The starting design is a 119-residue nanobody (VHH) modelled against the chaperone modulator CbpM from Flavobacterium, possibly a single domain of that protein. All structures and binding outcomes here come from computation rather than measurement.

Target sequence: MENTELIIVEVFCAEYRVEPALIEELNEFGLIDFVQTNGQNYIHSDHLRQIEKIIQFHNELNINKEGIEVILDLLERINTANQHAKYLQDKLRLYE

Starting design: EVQLVESGGGLVQPGGSLRLSCAASGRRSSLNIRGWFRQAPGQEREFVALIFVEYGSTDYSDSAKGRFTISRDNAKNTVYLQMNSLKPEDTGVYFCAAQSGLLGSTDYWGQGTQVTVSS

Here is the predicted structure of the unmutated complex.
């Protein structure tokens, strides 16, 4: 995969056919973080998959930004529970 | 938007103690795994301690076991590192870290607080 590192927000919106107002709203709400350089806003390429998922929740599933925040929180809690289960499993293996 | 702010570093004599604090702020509060890392000059950043905030489970590096204790105050959204029996090799910049699902497994870092152990 080509690693561009930073994508101009306007280019992202055009490429993914996303309204610029939505991306600005998601940034102001805190779901998307911009990198600001020389008066331009960028999206880091490492975050594209998560941002695509957020947009899909909003545009395809009609979930508002407040609902998306809850969903992401729950997904993080699930991931943490899985990591904690692995931590506990590793601790039990010390008795084998 | 998440911000981690370390405090409590300083200069201390060998055998002394310090308590580091890491306050988290920002819109997202699902920082379920918190930790401390440190970096000595010319060295890679190394793991010190972690805590599963919701569960209370902790883990430590070999160099930290028995001397350092990670703990939390969920009401203040703050984690602590109590460092006892400090040695010169503990000198370095201590960073707190937090996990977010948006950015992978360890996504937020504080700016660091200097700990210097010297006589």
């Amino acid at each position: 995969m080509e690693n561009t590192e930073l994508i101009i927000v306007e280019v992202f919106c055009a490429e993914y056919r996303v309204e610029p107002a939505l991306i600005e709203e998601l940034n102001e709400f805190g779901l998307i973080d911009f990198v600001q350089t020389n008066g331009q806003n960028y999206i880091h390429s490492d975050h594209l998959r998560q941002i695509e998922k957020i947009i899909q929740f909003h545009n395809e599933l009609n979930i508002n930004k407040e609902g998306i925040e809850v969903i992401l929180d729950l997904l993080e809690r699930i991931n943490t529970a899985n990591q904690h289960a692995k931590y506990l499993q590793d601790k039990l293996r010390l008795y084998e | 938007e998440v911000q981690l702010v370390e405090s409590g570093g300083g200069l201390v004599q060998p055998g002394g103690s310090l308590r580091l604090s890491c306050a988290a702020s920002g819109r997202r509060s699902s920082l379920n795994i918190r930790g401390w890392f440190r970096q000595a000059p010319g060295q890679e950043r190394e793991f010190v301690a972690l805590i599963f905030v919701e569960y209370g489970s902790t883990d430590y590096s070999d160099s930290a076991k028995g001397r350092f204790t990670i703990s939390r105050d969920n009401a203040k959204n703050t984690v602590y590192l109590q460092m006892n029996s400090l040695k010169p090799e503990d000198t370095g910049v201590y960073f707190c870290a937090a996990q977010s699902g948006l950015l992978g497994s360890t996504d937020y870092w504080g700016q660091g607080t200097q700990v210097t152990v010297s006589s």

Residues are numbered sequentially along each chain, not by an antibody scheme. The nanobody lies mostly along the target's C-terminal helical stretch. In CDR1, R27 forms a salt bridge with target E69 and a hydrogen bond to the backbone of target F29, S30 hydrogen-bonds to target D73, and N32 and I33 rest against target T80. In CDR2, F52, Y55 and S57 gather around target H84, while E54 and D59 pair with target R77 and K91. In CDR3, S100 hydrogen-bonds to target E76, and L102 reaches target Q50 and L72.

## Design 1: Y55->L + Q99->L

Replacing Y55 in CDR2 and Q99 in CDR3 with leucines is predicted to destabilize the complex relative to the starting design. Y55 originally lies against target H84, and Q99 only grazes target Q83. The variant cannot be placed reliably, so its contacts are unknown. Losing a ring beside the histidine may matter, but either replacement could be responsible.

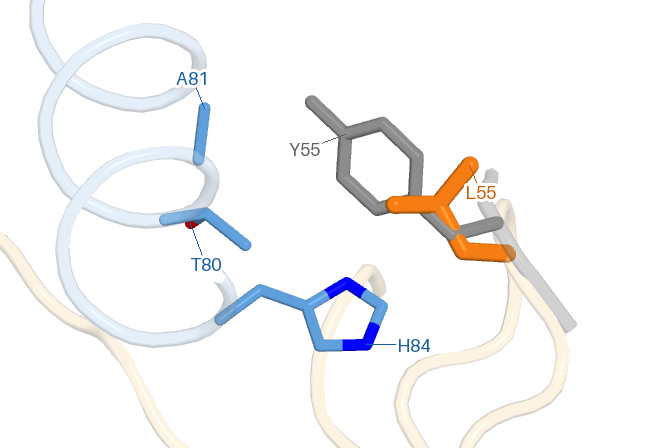
Y55->L near target T80, A81 and H84, with the old side chain in gray, the new one in orange and the target's residues in blue. Dashes in these pictures mark polar contacts in a single prediction; the text follows the consensus of the predictions, so the two can differ.

## Design 2: Y55->V + S100->N

With Y55->V in CDR2 and S100->N in CDR3, the design is a poorer predicted binder than the running best. Valine is much shorter than the tyrosine that meets target H84, and asparagine shifts the donor with which S100 hydrogen-bonds to target E76. Either could disturb the fit, and no dependable model emerges to separate them.

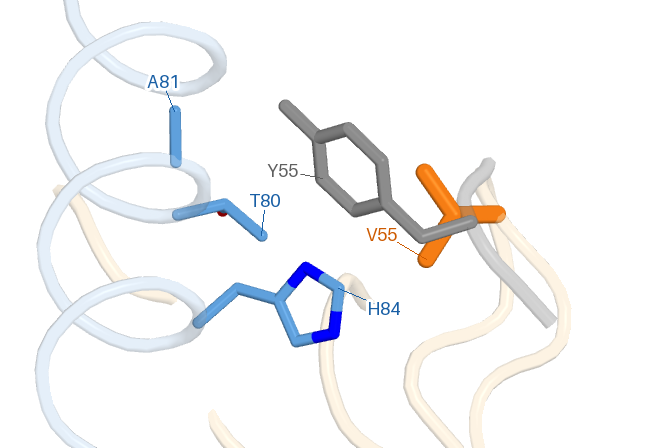
Y55->V beside target T80, A81 and H84.

## Design 3: S57->L + L102->P

The pair S57->L in CDR2 and L102->P in CDR3 is predicted to impair binding. Leucine cannot reproduce the hydrogen bond from S57 to target H84. Proline constrains the backbone and has less reach than the leucine that touches target Q50 and L72. Both are plausible costs, though the variant's placement is uncertain.

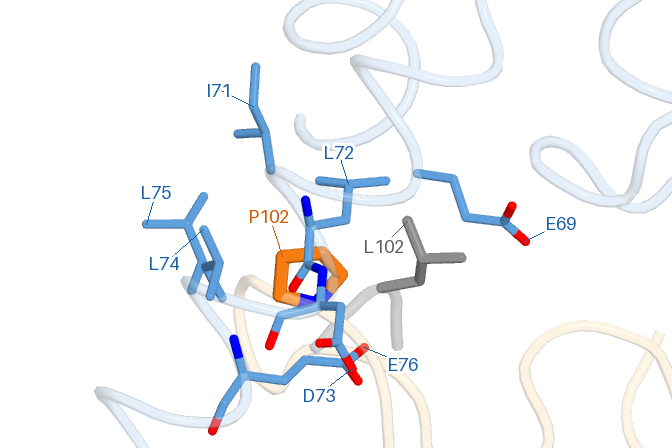
L102->P, with the variant laid onto the earlier design's pose, near target E69 and I71 through E76.

## Design 4: D59->G

D59->G, at the end of CDR2, leaves predicted binding about the same. The salt bridge to target K91 disappears, but the backbone of G59 hydrogen-bonds to target Y87, and that of binder T58 to target K91. These bonds may compensate, or the salt bridge may be worth little. The starting design remains the running best.

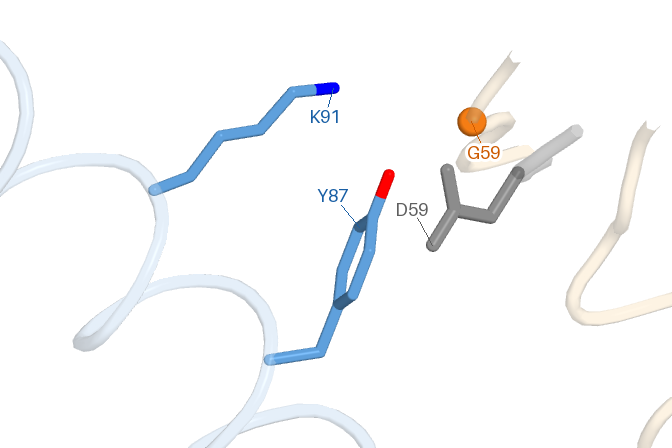
D59->G with target Y87 and K91.

## Design 5: E54->Q

Introducing E54->Q in CDR2 makes little difference to predicted binding. Glutamine keeps the size of glutamate but lacks the charge that pairs with target R77. That salt bridge may be dispensable here, although the variant's pose is too uncertain to show what happens instead. The replacement is not kept.

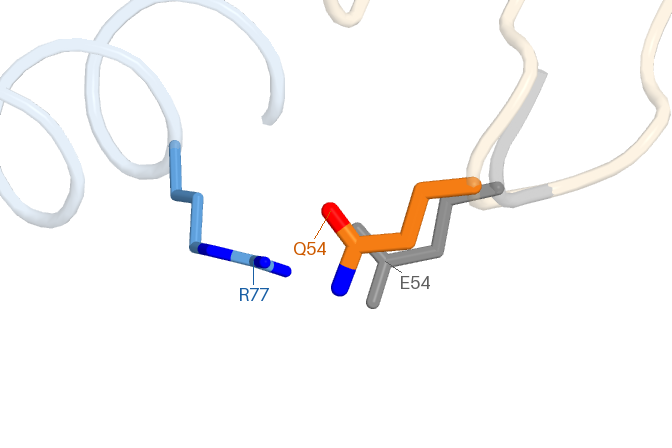
E54->Q next to target R77.

## Design 6: L31->S + L103->W

Together, L31->S in CDR1 and L103->W in CDR3 are predicted to stabilize the complex. Neither leucine holds a lasting contact with the target. Now the backbone of S31 hydrogen-bonds to target T80, and W103 lies against target Q50 and K53, whose long side chains offer surface for a broad ring. Binder Y55 also reaches target A81, while N32 and I33 withdraw from target T80. The share of each replacement is unknown, and both enter the running best.

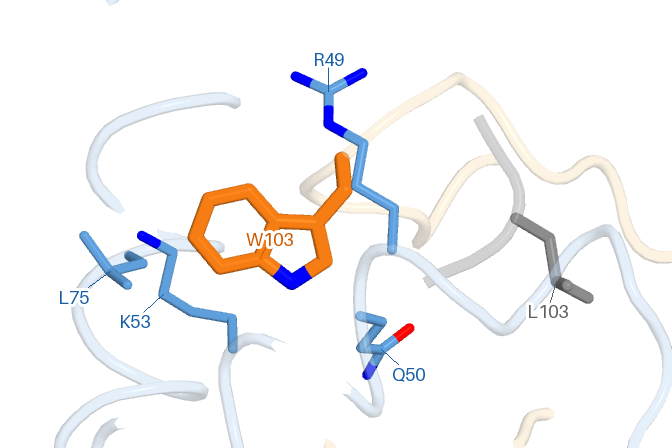
L103->W, with the old binder laid onto the new pose, among target R49, Q50, K53 and L75.

## Design 7: T58->W

T58->W in CDR2 gives a poorer predicted binder than design 6, the running best. The position hydrogen-bonds to target Y87 through its backbone both before and after, and the large ring adds no contact. The contacts do not explain the decline.

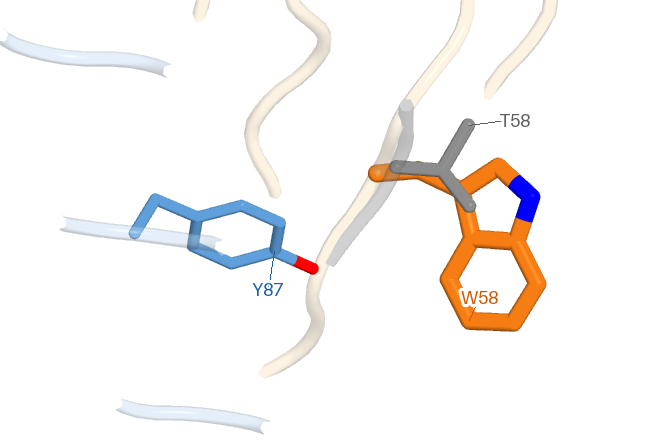
T58->W near target Y87.

## Design 8: T58->L

Putting leucine at the same CDR2 position, T58->L, is predicted to impair binding. The backbone bond to target Y87 again survives, leaving no explanation at the interface. Since both larger, more hydrophobic residues fare worse, threonine may help through the nanobody's own structure, perhaps because its branched side chain favors an extended strand.

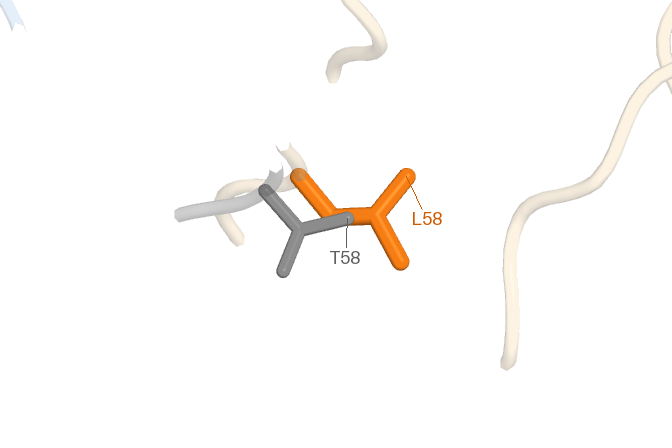
T58->L, with no target residue close enough to be drawn.

## Design 9: Y55->L

On its own, Y55->L in CDR2 is predicted to destabilize the complex severely. In the running best, the tyrosine covers target A81 and H84, whereas the leucine variant has no trustworthy pose. This design isolates the position and suggests that hydrophobicity alone is insufficient: the flat ring, its reach or its hydroxyl seems to be needed.

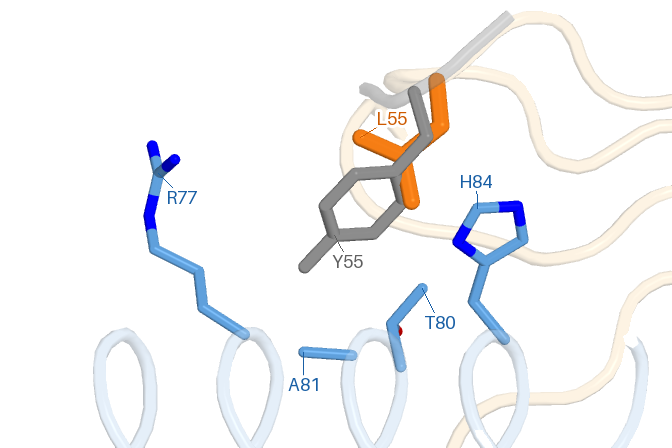
Y55->L with target R77, T80, A81 and H84.

## Design 10: N32->H + D59->F

Combining N32->H in CDR1 with D59->F in CDR2 is predicted to impair binding. H32 settles against target E76, R77 and T80, where asparagine makes only glancing contact. However, F59 gives up the salt bridge to target K91 and merely brushes target Y87. Binder S31 also loses its bond to target T80, and Y55 its contact with target A81. Design 4 tolerates losing the same salt bridge, so that loss alone may not be the cause.

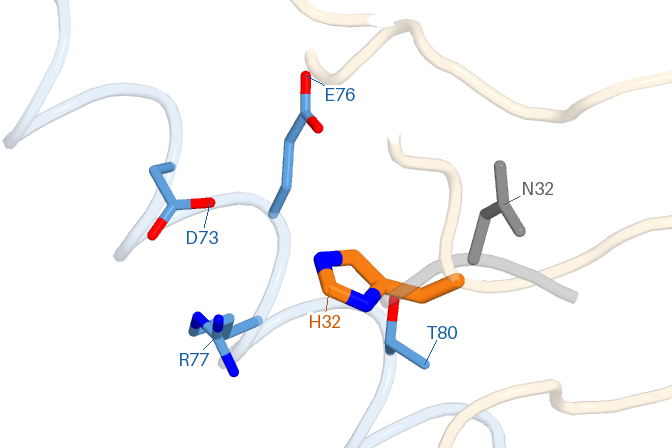
N32->H facing target D73, E76, R77 and T80.

## Design 11: F52->G + G101->R

The design carrying F52->G in CDR2 and G101->R in CDR3 is a much poorer predicted binder. Glycine removes the ring that spans target Q83, H84 and Y87. Arginine brings a long, charged side chain to a spot where G101 skims target E76 and N79. A cavity, crowding or both could be at work, but the model is too uncertain to tell.

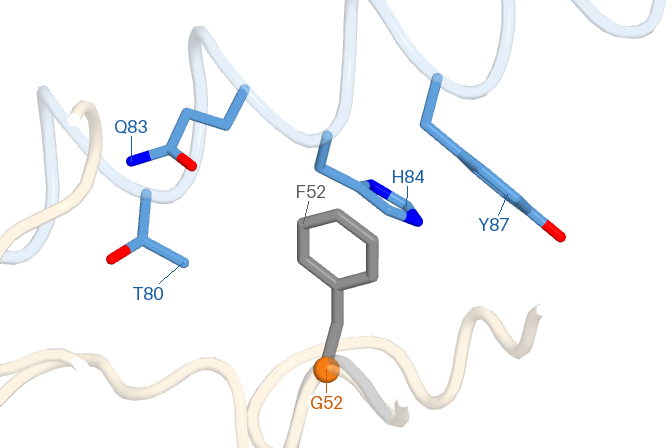
F52->G, with the variant laid onto the earlier design's pose, opposite target T80, Q83, H84 and Y87.

## Design 12: Y55->V + S57->G

Two CDR2 replacements, Y55->V + S57->G, are predicted to impair binding sharply. They remove the ring over target A81 and H84, along with the serine that hydrogen-bonds to target H84 and touches target Y87. No reliable pose results. The outcome fits the other designs that lack Y55, though the cost of S57->G cannot be separated.

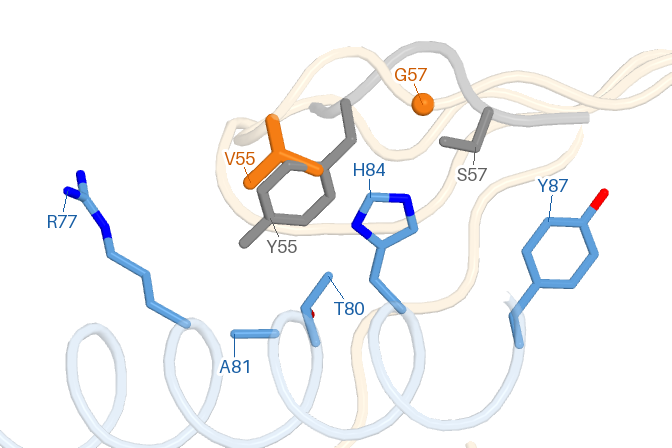
Y55->V + S57->G near target R77, T80, A81, H84 and Y87.

## Design 13: G101->A + G104->P

Within CDR3, G101->A + G104->P is predicted to improve binding. Previously, G101 is only loosely in touch with target E76 and N79, and G104 has no stable partner. A101 now fits against target E76, N79 and T80, with backbone hydrogen bonds to E76 and N79. The backbone of P104 bonds to target H47, and binder W103 moves from target K53 toward H47. Replacing flexible glycines probably helps hold the loop in its bound shape. Both replacements are carried into the running best.

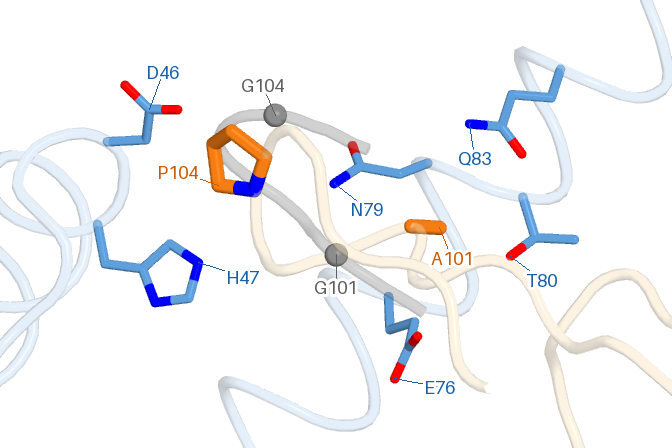
G101->A + G104->P, with the old binder laid onto the new pose, near target D46, H47, E76, N79, T80 and Q83.

## Design 14: R27->L + W103->T

R27->L in CDR1 plus W103->T in CDR3 is predicted to destabilize the complex greatly compared with design 13. R27 supplies the salt bridge to target E69 and the bond to the backbone of target F29, while L27 keeps no consistent contact. W103 covers target H47, Q50, I51 and I54, of which the small threonine retains only H47. New contacts from binder S29 and S31 apparently cannot offset this combined loss of charge pairing and hydrophobic cover.

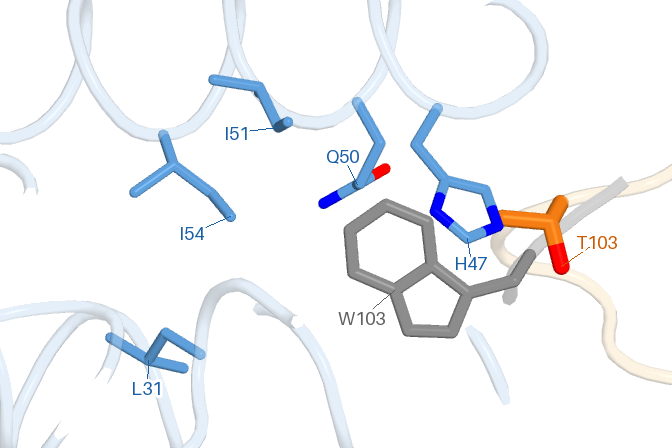
W103->T with target L31, H47, Q50, I51 and I54.

## Design 15: T106->S

T106->S in CDR3 yields a poorer predicted binder. Both residues hydrogen-bond to target H47, so the local contact does not account for it. Farther away, binder R28 loses its contacts with target D73 and E76, including the salt bridge to E76. The threonine methyl may help steady CDR3, but any link to the CDR1 changes is unclear.

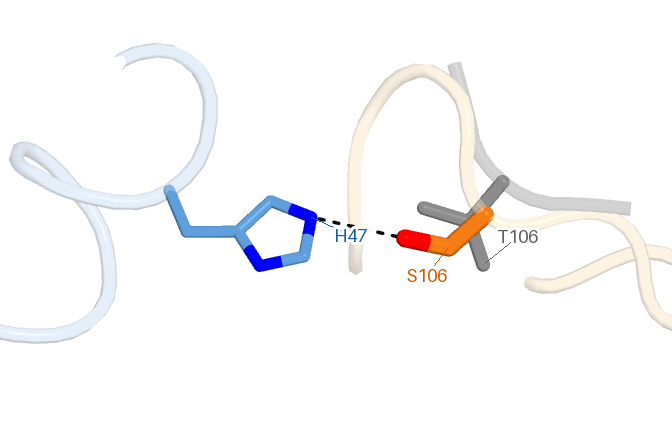
T106->S beside target H47.

## Design 16: L102->F

The single CDR3 replacement L102->F is predicted to stabilize the complex. Leucine contacts target Q50, L72 and E76. Phenylalanine keeps Q50 and L72, extends to target L75, and makes backbone hydrogen bonds to target Q50 and E76. The larger ring probably fills this partly hydrophobic space between helices more completely. Although binder R28 loses its salt bridge to target E76, this design becomes the running best.

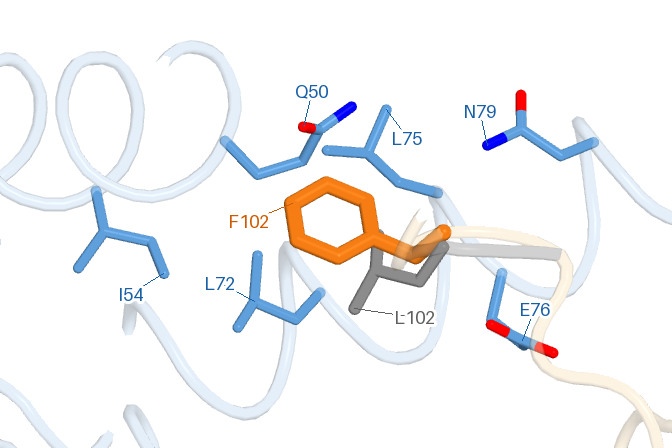
L102->F among target Q50, I54, L72, L75, E76 and N79.

## Design 17: N32->F + V53->P

Adding N32->F in CDR1 and V53->P in CDR2 produces a better predicted binder. F32 rests against target E76, which asparagine hardly reaches. Position 53 has no persistent target contact as either residue, so proline may act through loop shape, if it contributes at all. Binder S30 and S100 gain hydrogen bonds to target R77 and E76, respectively. Both replacements join the running best, with their separate effects unresolved.

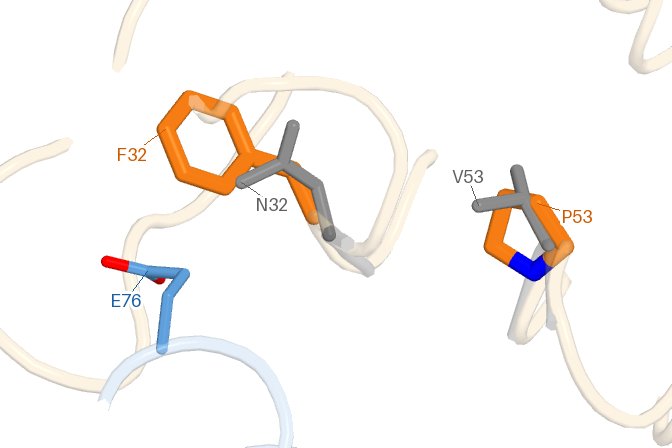
N32->F + V53->P, shown with target E76.

## Design 18: R27->Y

Against design 17, R27->Y in CDR1 is predicted to impair binding. Tyrosine touches target L31 and E69, but arginine's salt bridge to E69 and its bond to the backbone of target F29 are gone. Binder R28 also loses its salt bridge to target E69. As with leucine in design 14, an uncharged side chain seems a poor match for this acidic site.

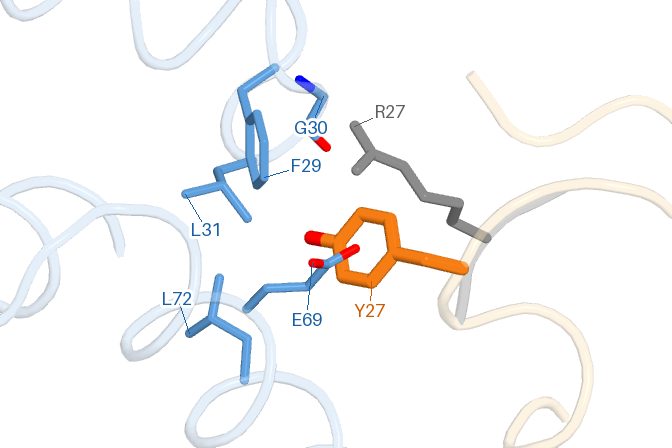
R27->Y near target F29, G30, L31, E69 and L72.

## Design 19: I33->Q + E54->Q

With I33->Q in CDR1 and E54->Q in CDR2, the design is a far poorer predicted binder. I33 sits snugly against target Q83, but glutamine makes only marginal contact. Q54 loses the salt bridge to target R77 and grazes target H84, and binder S30 also lets go of R77. The neutral result in design 5 casts suspicion on I33->Q, but that result has an uncertain pose and a different background, so either replacement may contribute.

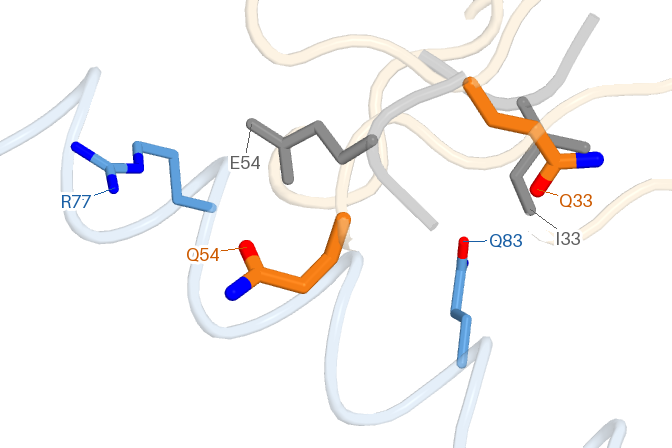
E54->Q + I33->Q with target R77 and Q83.

## Overall best and what the target favors

Design 17 is the overall best, a far better predicted binder than the starting design, with a confidently modelled interface. It carries L31->S + N32->F + V53->P + G101->A + L102->F + L103->W + G104->P.

Final design: EVQLVESGGGLVQPGGSLRLSCAASGRRSSSFIRGWFRQAPGQEREFVALIFPEYGSTDYSDSAKGRFTISRDNAKNTVYLQMNSLKPEDTGVYFCAAQSAFWPSTDYWGQGTQVTVSS

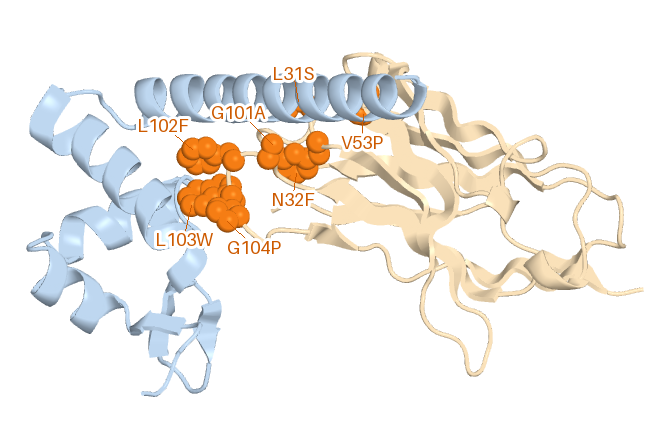
The whole final complex, with the target in pale blue, the binder in pale orange and the side chains that differ from the start as orange spheres.

The predictions favor large aromatics in CDR3: F102 against target Q50, L72 and L75, and W103 across target H47, Q50, I51 and I54. Small or rigid neighbors, A101 and P104, suit the close backbone approach to target E76 and H47, and threonine is preferred to serine at binder position 106.

In CDR1, they favor arginine at position 27, facing target E69 and the F29 backbone. The best design also has hydrophobic F32 and I33 against target E76 and Q83. In CDR2, the surface around target H84 appears to want aromatic cover from Y55, accompanied by F52 and the small hydrogen-bonding S57. Apart from R27 and Y55, F102, T58 and T106, the evidence for these choices comes from paired replacements.

The predictions argue against aliphatic residues at binder position 55, uncharged ones at 27 and bulky hydrophobic ones at 58. Shrinking F52 or W103 looks risky as well. The salt bridges to target R77 and K91 each seem expendable in the starting design, but neither removal brings a predicted gain.